Client: An aspartate on one of the target's helices sits beside a tryptophan and faces my nanobody's binding loops. The target is a DUF6514 family protein from Oscillospiraceae.

Target sequence: MRKRFIARASCCGRLVRYYLLVNAASGGSRMYGILIEGGGSQEKIPAITPSRRRIQSLLEQLVQGCVTPVTVRDVVEDWLLM

Starting nanobody: QVQLVESGGGLVQPGGSLRLSCAASGFTISDASMYWVRQAPGKGPEWLSHMSAKGGSTKYTDSVKGRFTISRDNAKNTLYLQMNSLKPDDTAVYYCVALVYYDDPRFYWGQGTQVTVSS

Modelled complex:
Amino acid sequence: MRKRFIARASCCGRLVRYYLLVNAASGGSRMYGILIEGGGSQEKIPAITPSRRRIQSLLEQLVQGCVTPVTVRDVVEDWLLM
Amino acid sequence: QVQLVESGGGLVQPGGSLRLSCAASGFTISDASMYWVRQAPGKGPEWLSHMSAKGGSTKYTDSVKGRFTISRDNAKNTLYLQMNSLKPDDTAVYYCVALVYYDDPRFYWGQGTQVTVSS
């Protein structure tokens, strides 16, 4: 699993960092995830979608909205259930 | 077209209360995940509260838990935020946000309503 830094944002006076997680193909499929760090906490969601387009769109929206480690799992779960 | 219009903001003294409304159009509010997000001057957005779609389960960040209550009226297609025991630190623009599915899930933001807590 590789970690790629995507963006940094100032959220409520705190620095938040956003990373793309790239999982090596298990069974031939690549899966993308995210890692968000900030405020002394982090949240890692290692396997969200095999679609590069969808994960990029999700990450852009998370960065734009300053979604933090405390909230991101709920947001991603809602995003997946849609 | 998806539209979210917030209202109910204003000036209130510390310890006071306000109720924010978010009128939704272009989608059925019970089919979307709904959020309240605030942005204080010079700061990034803070995601305060969440109401999941169909089941209506709710979550709050620690800074507002016990003071703020998210609710919805499906007949009016409207989301609410009841804010009690307001503090100067609650001063911000408050946004209604919806996660709505058409082709892909997307976040839609309202224009925001200003809340100012000052003596």

Consultant: That aspartate is D78, numbering sequentially along each chain rather than by an antibody scheme. Every structure and binding change here is a computed prediction, not a measurement. Each trial is compared with the incumbent, the best design so far.

Client: The binder's Y101, in CDR3, rests on the target's M82. Does Y101F make it stick better?

Consultant: No, predicted binding stays roughly where it is, and the incumbent stands. Phenylalanine still rests on M82, so the hydroxyl seems dispensable.

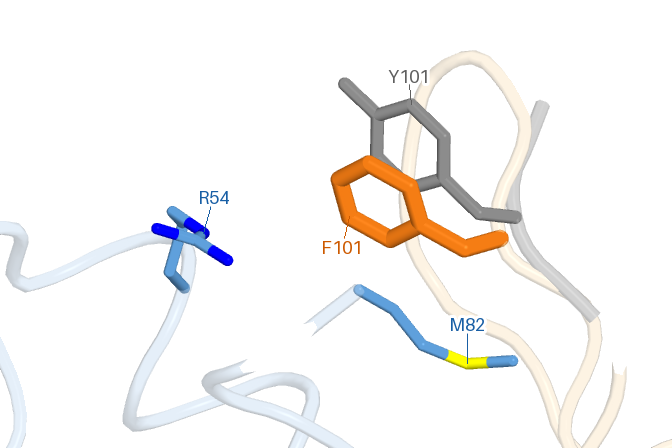
Y101F near target R54 and M82, with the old side chain gray, the new one orange and target residues blue. These views use one predicted model apiece and draw its polar contacts as dashes; the text counts only contacts that most of the models share.

Client: K59 in CDR2 forms a salt bridge with target D74, and R106 in CDR3 lies against target Q61. Would you expect K59R+R106M to destabilise the complex?

Consultant: Yes, it is likely destabilised. The variant has no reliable placement, and neither mutation can be singled out.

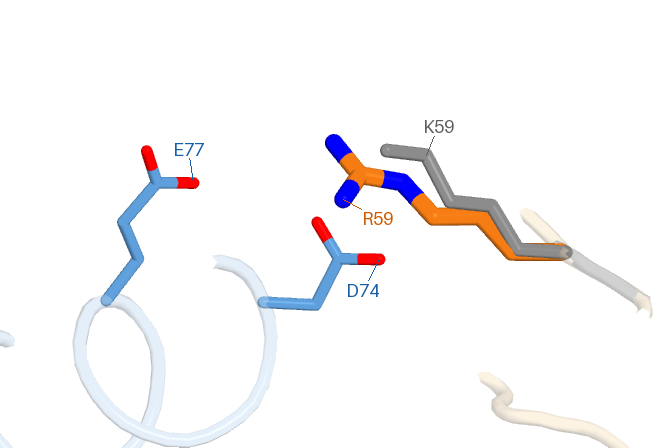
K59R laid onto the earlier pose, near target D74 and E77.

Client: S52 in CDR2 has no stable contact, while Y101 touches M82. How would S52H+Y101N change the interaction?

Consultant: It is predicted to strengthen it, making this the incumbent. H52 hydrogen-bonds to D78, while the binder's H50 stops doing so. N101 keeps the M82 contact and hydrogen-bonds to its backbone. Either mutation could be responsible.

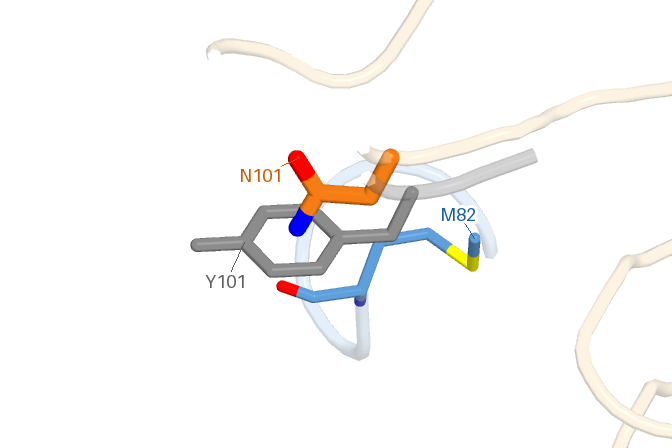
Y101N beside target M82.

Client: L99 in CDR3 nestles against target D78, W79 and M82. What's the verdict on L99F?

Consultant: Unfavorable: weaker predicted binding, with no dependable pose. A rigid ring may be too bulky for the space leucine fills.

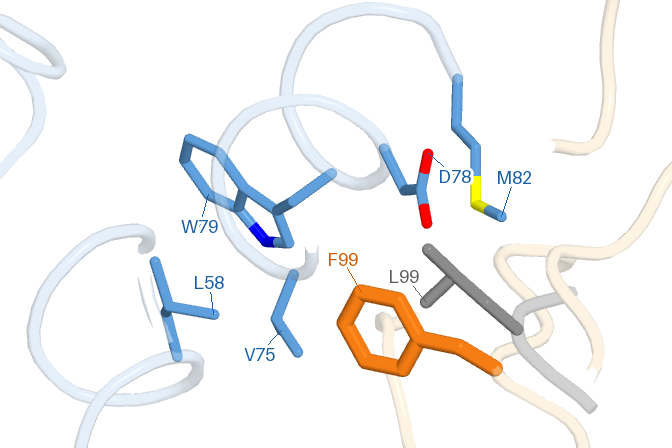
L99F among target L58, V75, D78, W79 and M82.

Client: H50 in CDR2 now leans on target D74. Does H50M improve binding?

Consultant: Yes, in the prediction, and it becomes the incumbent. M50 keeps the D74 contact and H52 settles against D78, though R106 leaves Q61. A flexible chain may fit beside H52 more easily than another ring.

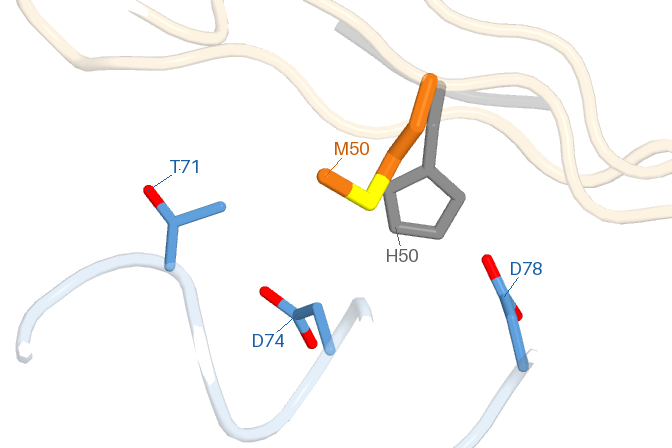
H50M near target T71, D74 and D78.

Client: A32 in CDR1 only grazes M82, while N101 touches it and bonds to its backbone. Would A32F+N101F destabilise the complex?

Consultant: Yes, it is likely destabilised severely, with no trustworthy pose. Two added rings might crowd the end of the target chain, but their effects are not separable here.

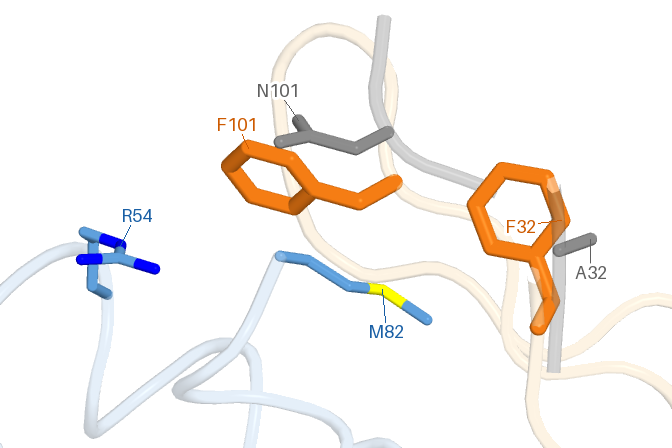
N101F and A32F near target R54 and M82.

Client: D104 in CDR3 makes a salt bridge with target R53. How would D104Y change the interaction?

Consultant: It is expected to weaken it. Tyrosine merely brushes target S57, and losing the charge pair is the probable cost.

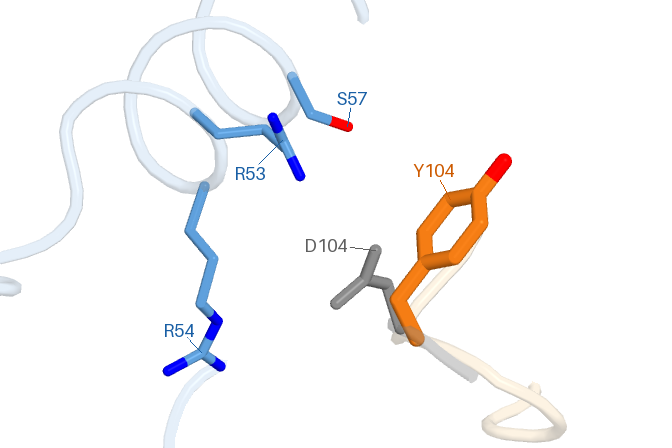
D104Y near target R53, R54 and S57.

Client: Y35 in CDR1 hydrogen-bonds to D78, and N101 to the M82 backbone. What's the verdict on Y35K+N101F?

Consultant: Unfavorable: much weaker predicted binding. The binder shifts, with K35 bonding to the backbone of target G65 and F101 lying against D78, W79 and M82. The binder's framework W47 loses its G65 hydrogen bond and its contact with target V67. The new contacts apparently do not compensate, whichever mutation drives the shift.

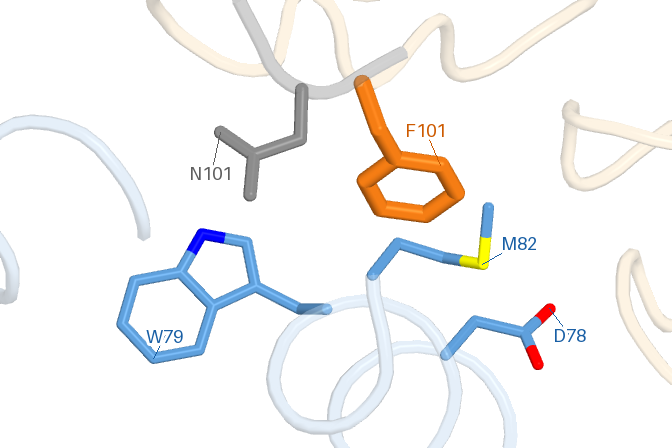
N101F near target D78, W79 and M82.

Client: L99 sits against D78, W79 and M82. F107, also in CDR3, touches target Q61 and V75, and its backbone bonds to Q61. Does L99E+F107Y help?

Consultant: No, predicted binding is far worse, and no pose is convincing. Both add polarity to a largely greasy patch, so either could be at fault.

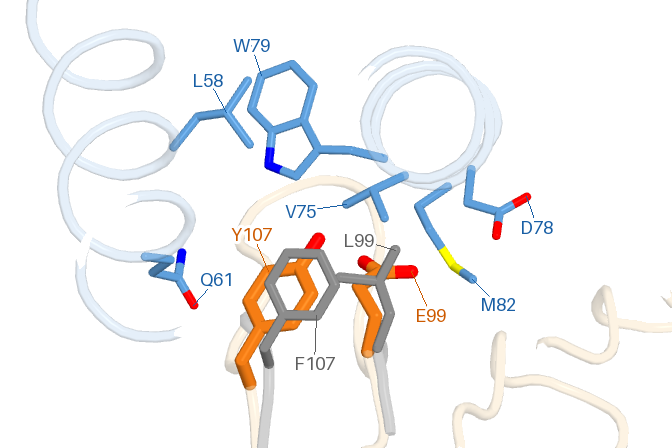
F107Y and L99E laid onto the earlier pose, near target L58, Q61, V75, D78, W79 and M82.

Client: Would Y35N, replacing the tyrosine that bonds to D78, destabilise the complex?

Consultant: Yes, it is likely destabilised. N35 makes no lasting contact, and N101 loses its hydrogen bond to M82. The binder's M50 and A53 engage D78, but asparagine seems too short to replace the tyrosine.

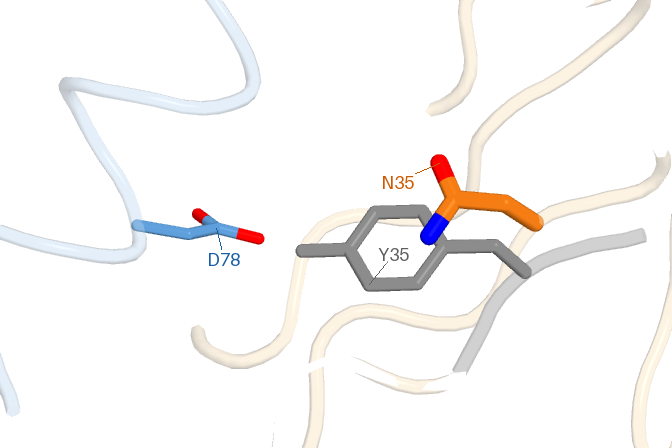
Y35N near target D78.

Client: How would N101F alone change things, given asparagine's contact and backbone bond with M82?

Consultant: It is predicted to weaken the interaction greatly. F101 touches M82 without the hydrogen bond, which suggests a small polar side chain suits this spot. This mutation could by itself account for both earlier pairs containing it.

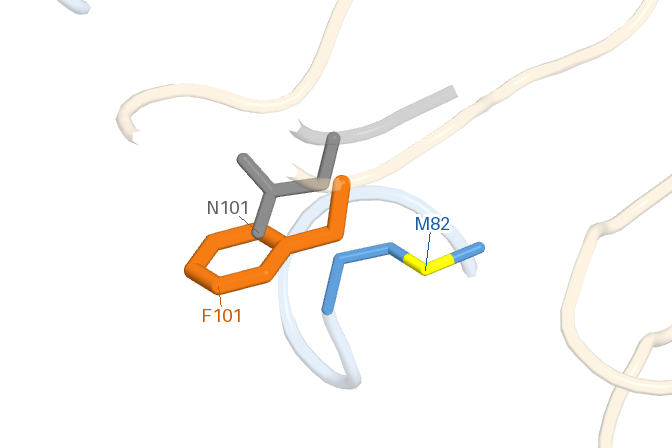
N101F beside target M82.

Client: What's the verdict on L99E alone, at the leucine touching D78, W79 and M82?

Consultant: Unfavorable: far weaker predicted binding and no credible pose. A carboxylate would probably be partly buried next to D78's like charge. It suffices to explain the L99E+F107Y result, leaving F107Y unresolved.

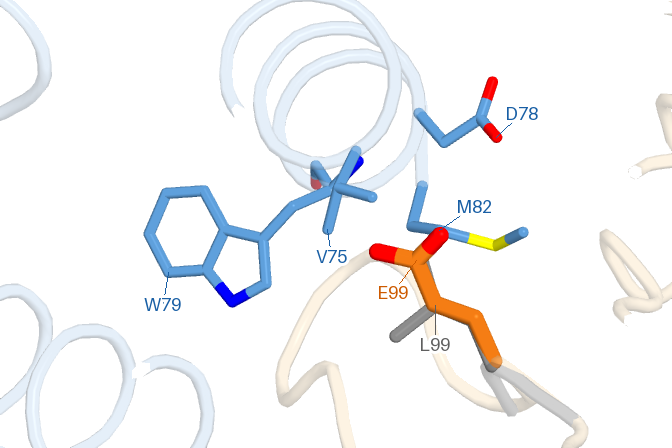
L99E laid onto the earlier pose, near target V75, D78, W79 and M82.

Client: N101 bonds to the M82 backbone, and P105 in CDR3 rests on W79 and M82. Does N101Y+P105A give a better grip?

Consultant: No, predicted binding is much worse. A105 still touches W79 and M82, while Y101 touches M82 without the hydrogen bond. That resembles N101F, so the ring is a plausible cause, though alanine may contribute.

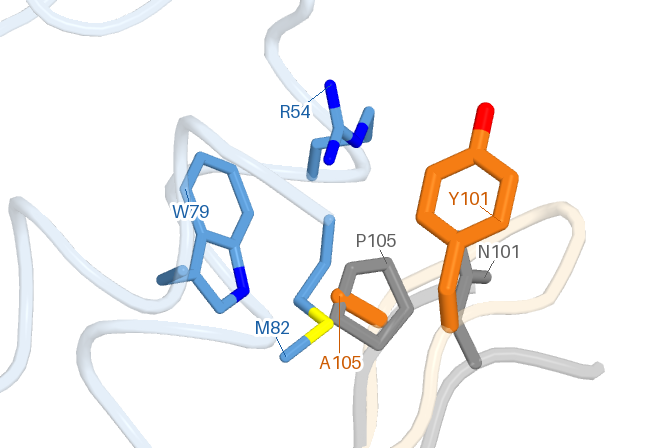
P105A and N101Y near target R54, W79 and M82.

Client: F107 lies against Q61 and V75. Would F107M destabilise the complex?

Consultant: Yes, it is likely destabilised a great deal. M107 retains the backbone bond to Q61 and touches V75, but no longer presses against Q61. The ring's broad face seems to matter beyond simple hydrophobicity.

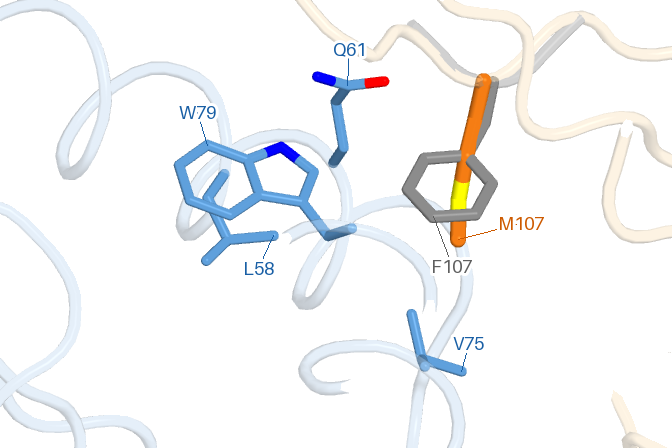
F107M among target L58, Q61, V75 and W79.

Client: How would Y35R, in place of the tyrosine bonded to D78, change the interaction?

Consultant: It is expected to weaken it sharply, leaving no reliable pose. Nearby aspartates do not guarantee a salt bridge. Together with the other replacements here, this suggests the position prefers a large, uncharged ring.

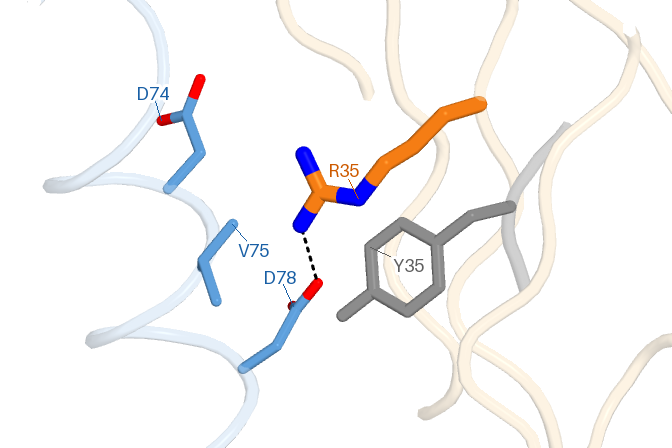
Y35R near target D74, V75 and D78.

Client: What's the verdict on P105I, at the proline resting on W79 and M82?

Consultant: Favorable: stronger predicted binding, and a new incumbent. I105 keeps both contacts, and its backbone hydrogen-bonds to Q61. H52 also bonds to D74, while Y35 trades its D78 bond for contact with V75. A branched hydrophobic chain on a freer backbone may let the loop seat better.

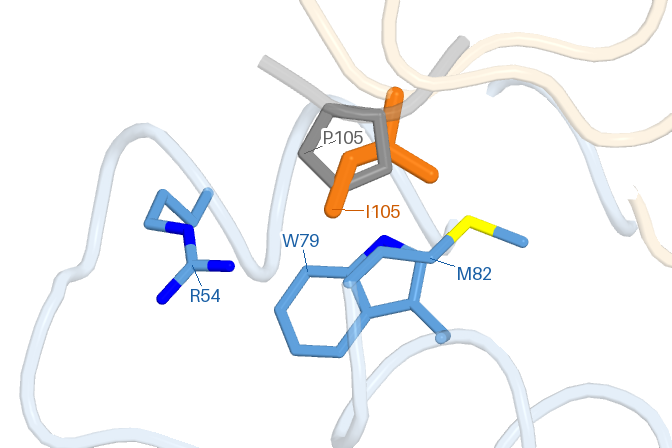
P105I near target R54, W79 and M82.

Client: M50 leans on D74. Does M50Y make the binder stick better?

Consultant: No, predicted binding is worse. Y50 touches D74 and hydrogen-bonds to target T71, and Y35 regains its D78 bond. However, H52 loses its bond to D74, and the A53 backbone loses its bond to D78. Again, a ring here may hinder its CDR2 neighbors.

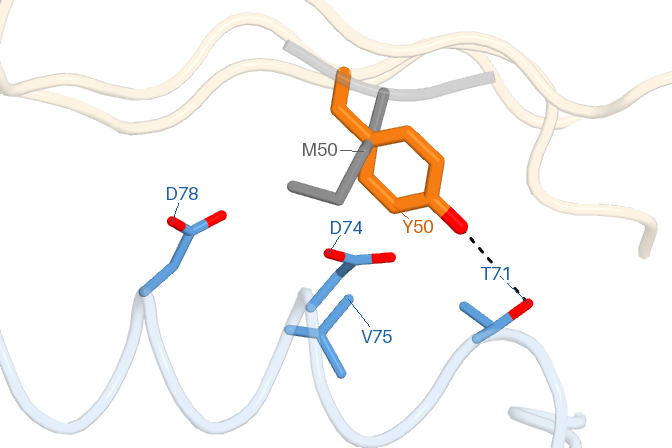
M50Y near target T71, D74, V75 and D78.

Client: H52 touches and hydrogen-bonds to both D74 and D78. Would H52S destabilise the complex?

Consultant: Yes, it is likely destabilised substantially. Serine scarcely reaches D78, and the A53 backbone bond disappears too. This isolates histidine's value, which probably comes from spanning the two aspartates.

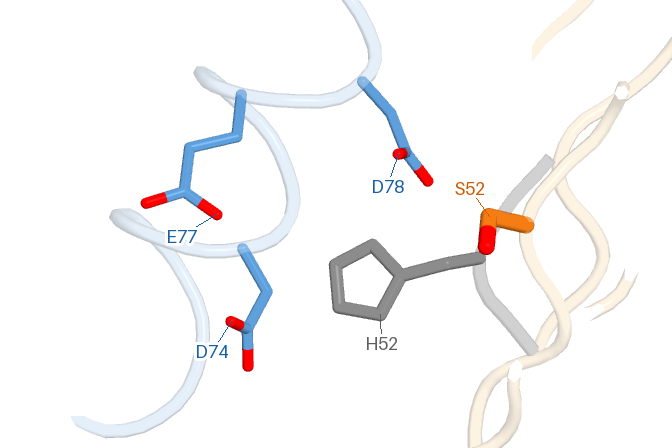
H52S near target D74, E77 and D78.

Client: Which design comes out best overall?

Consultant: The one carrying H50M+S52H+Y101N+P105I. It is predicted to bind far better than the start, with a confidently modelled interface.

Final sequence: QVQLVESGGGLVQPGGSLRLSCAASGFTISDASMYWVRQAPGKGPEWLSMMHAKGGSTKYTDSVKGRFTISRDNAKNTLYLQMNSLKPDDTAVYYCVALVNYDDIRFYWGQGTQVTVSS

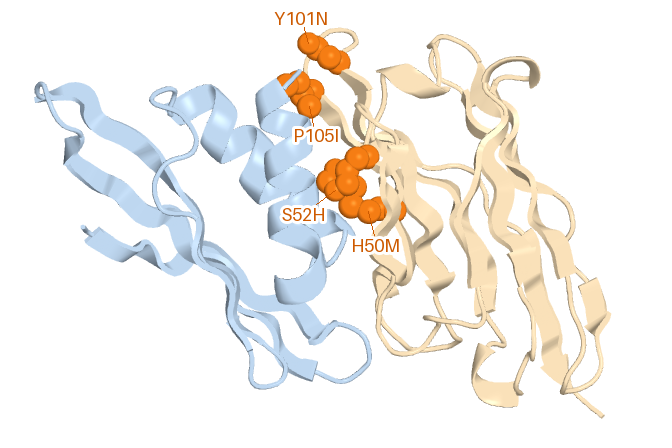
The final complex, with the target pale blue, the binder pale orange and the side chains changed from the start as orange spheres.

Client: What does this target want from a binder?

Consultant: At its acidic patch, D74 and D78, the predictions favor histidine at binder position 52, with flexible methionine at 50 and tyrosine at 35 beside V75. S33 and the A53 backbone also bond to D78, and K59 pairs with D74, although none is tested alone.

Against W79 and M82, they favor leucine at 99 and isoleucine at 105. Asparagine is preferred at 101, though its hydrogen bond is absent from the final model and may not be the whole explanation. Phenylalanine at 107 covers Q61 and V75, aspartate at 104 pairs with R53, and framework W47, never varied, holds the stretch around G65.

The predictions argue against rings at 50, 99 and 101, acid at 99, and short or positively charged replacements at 35. They also disfavor giving up the histidine at 52, the charge at 104 or the ring at 107.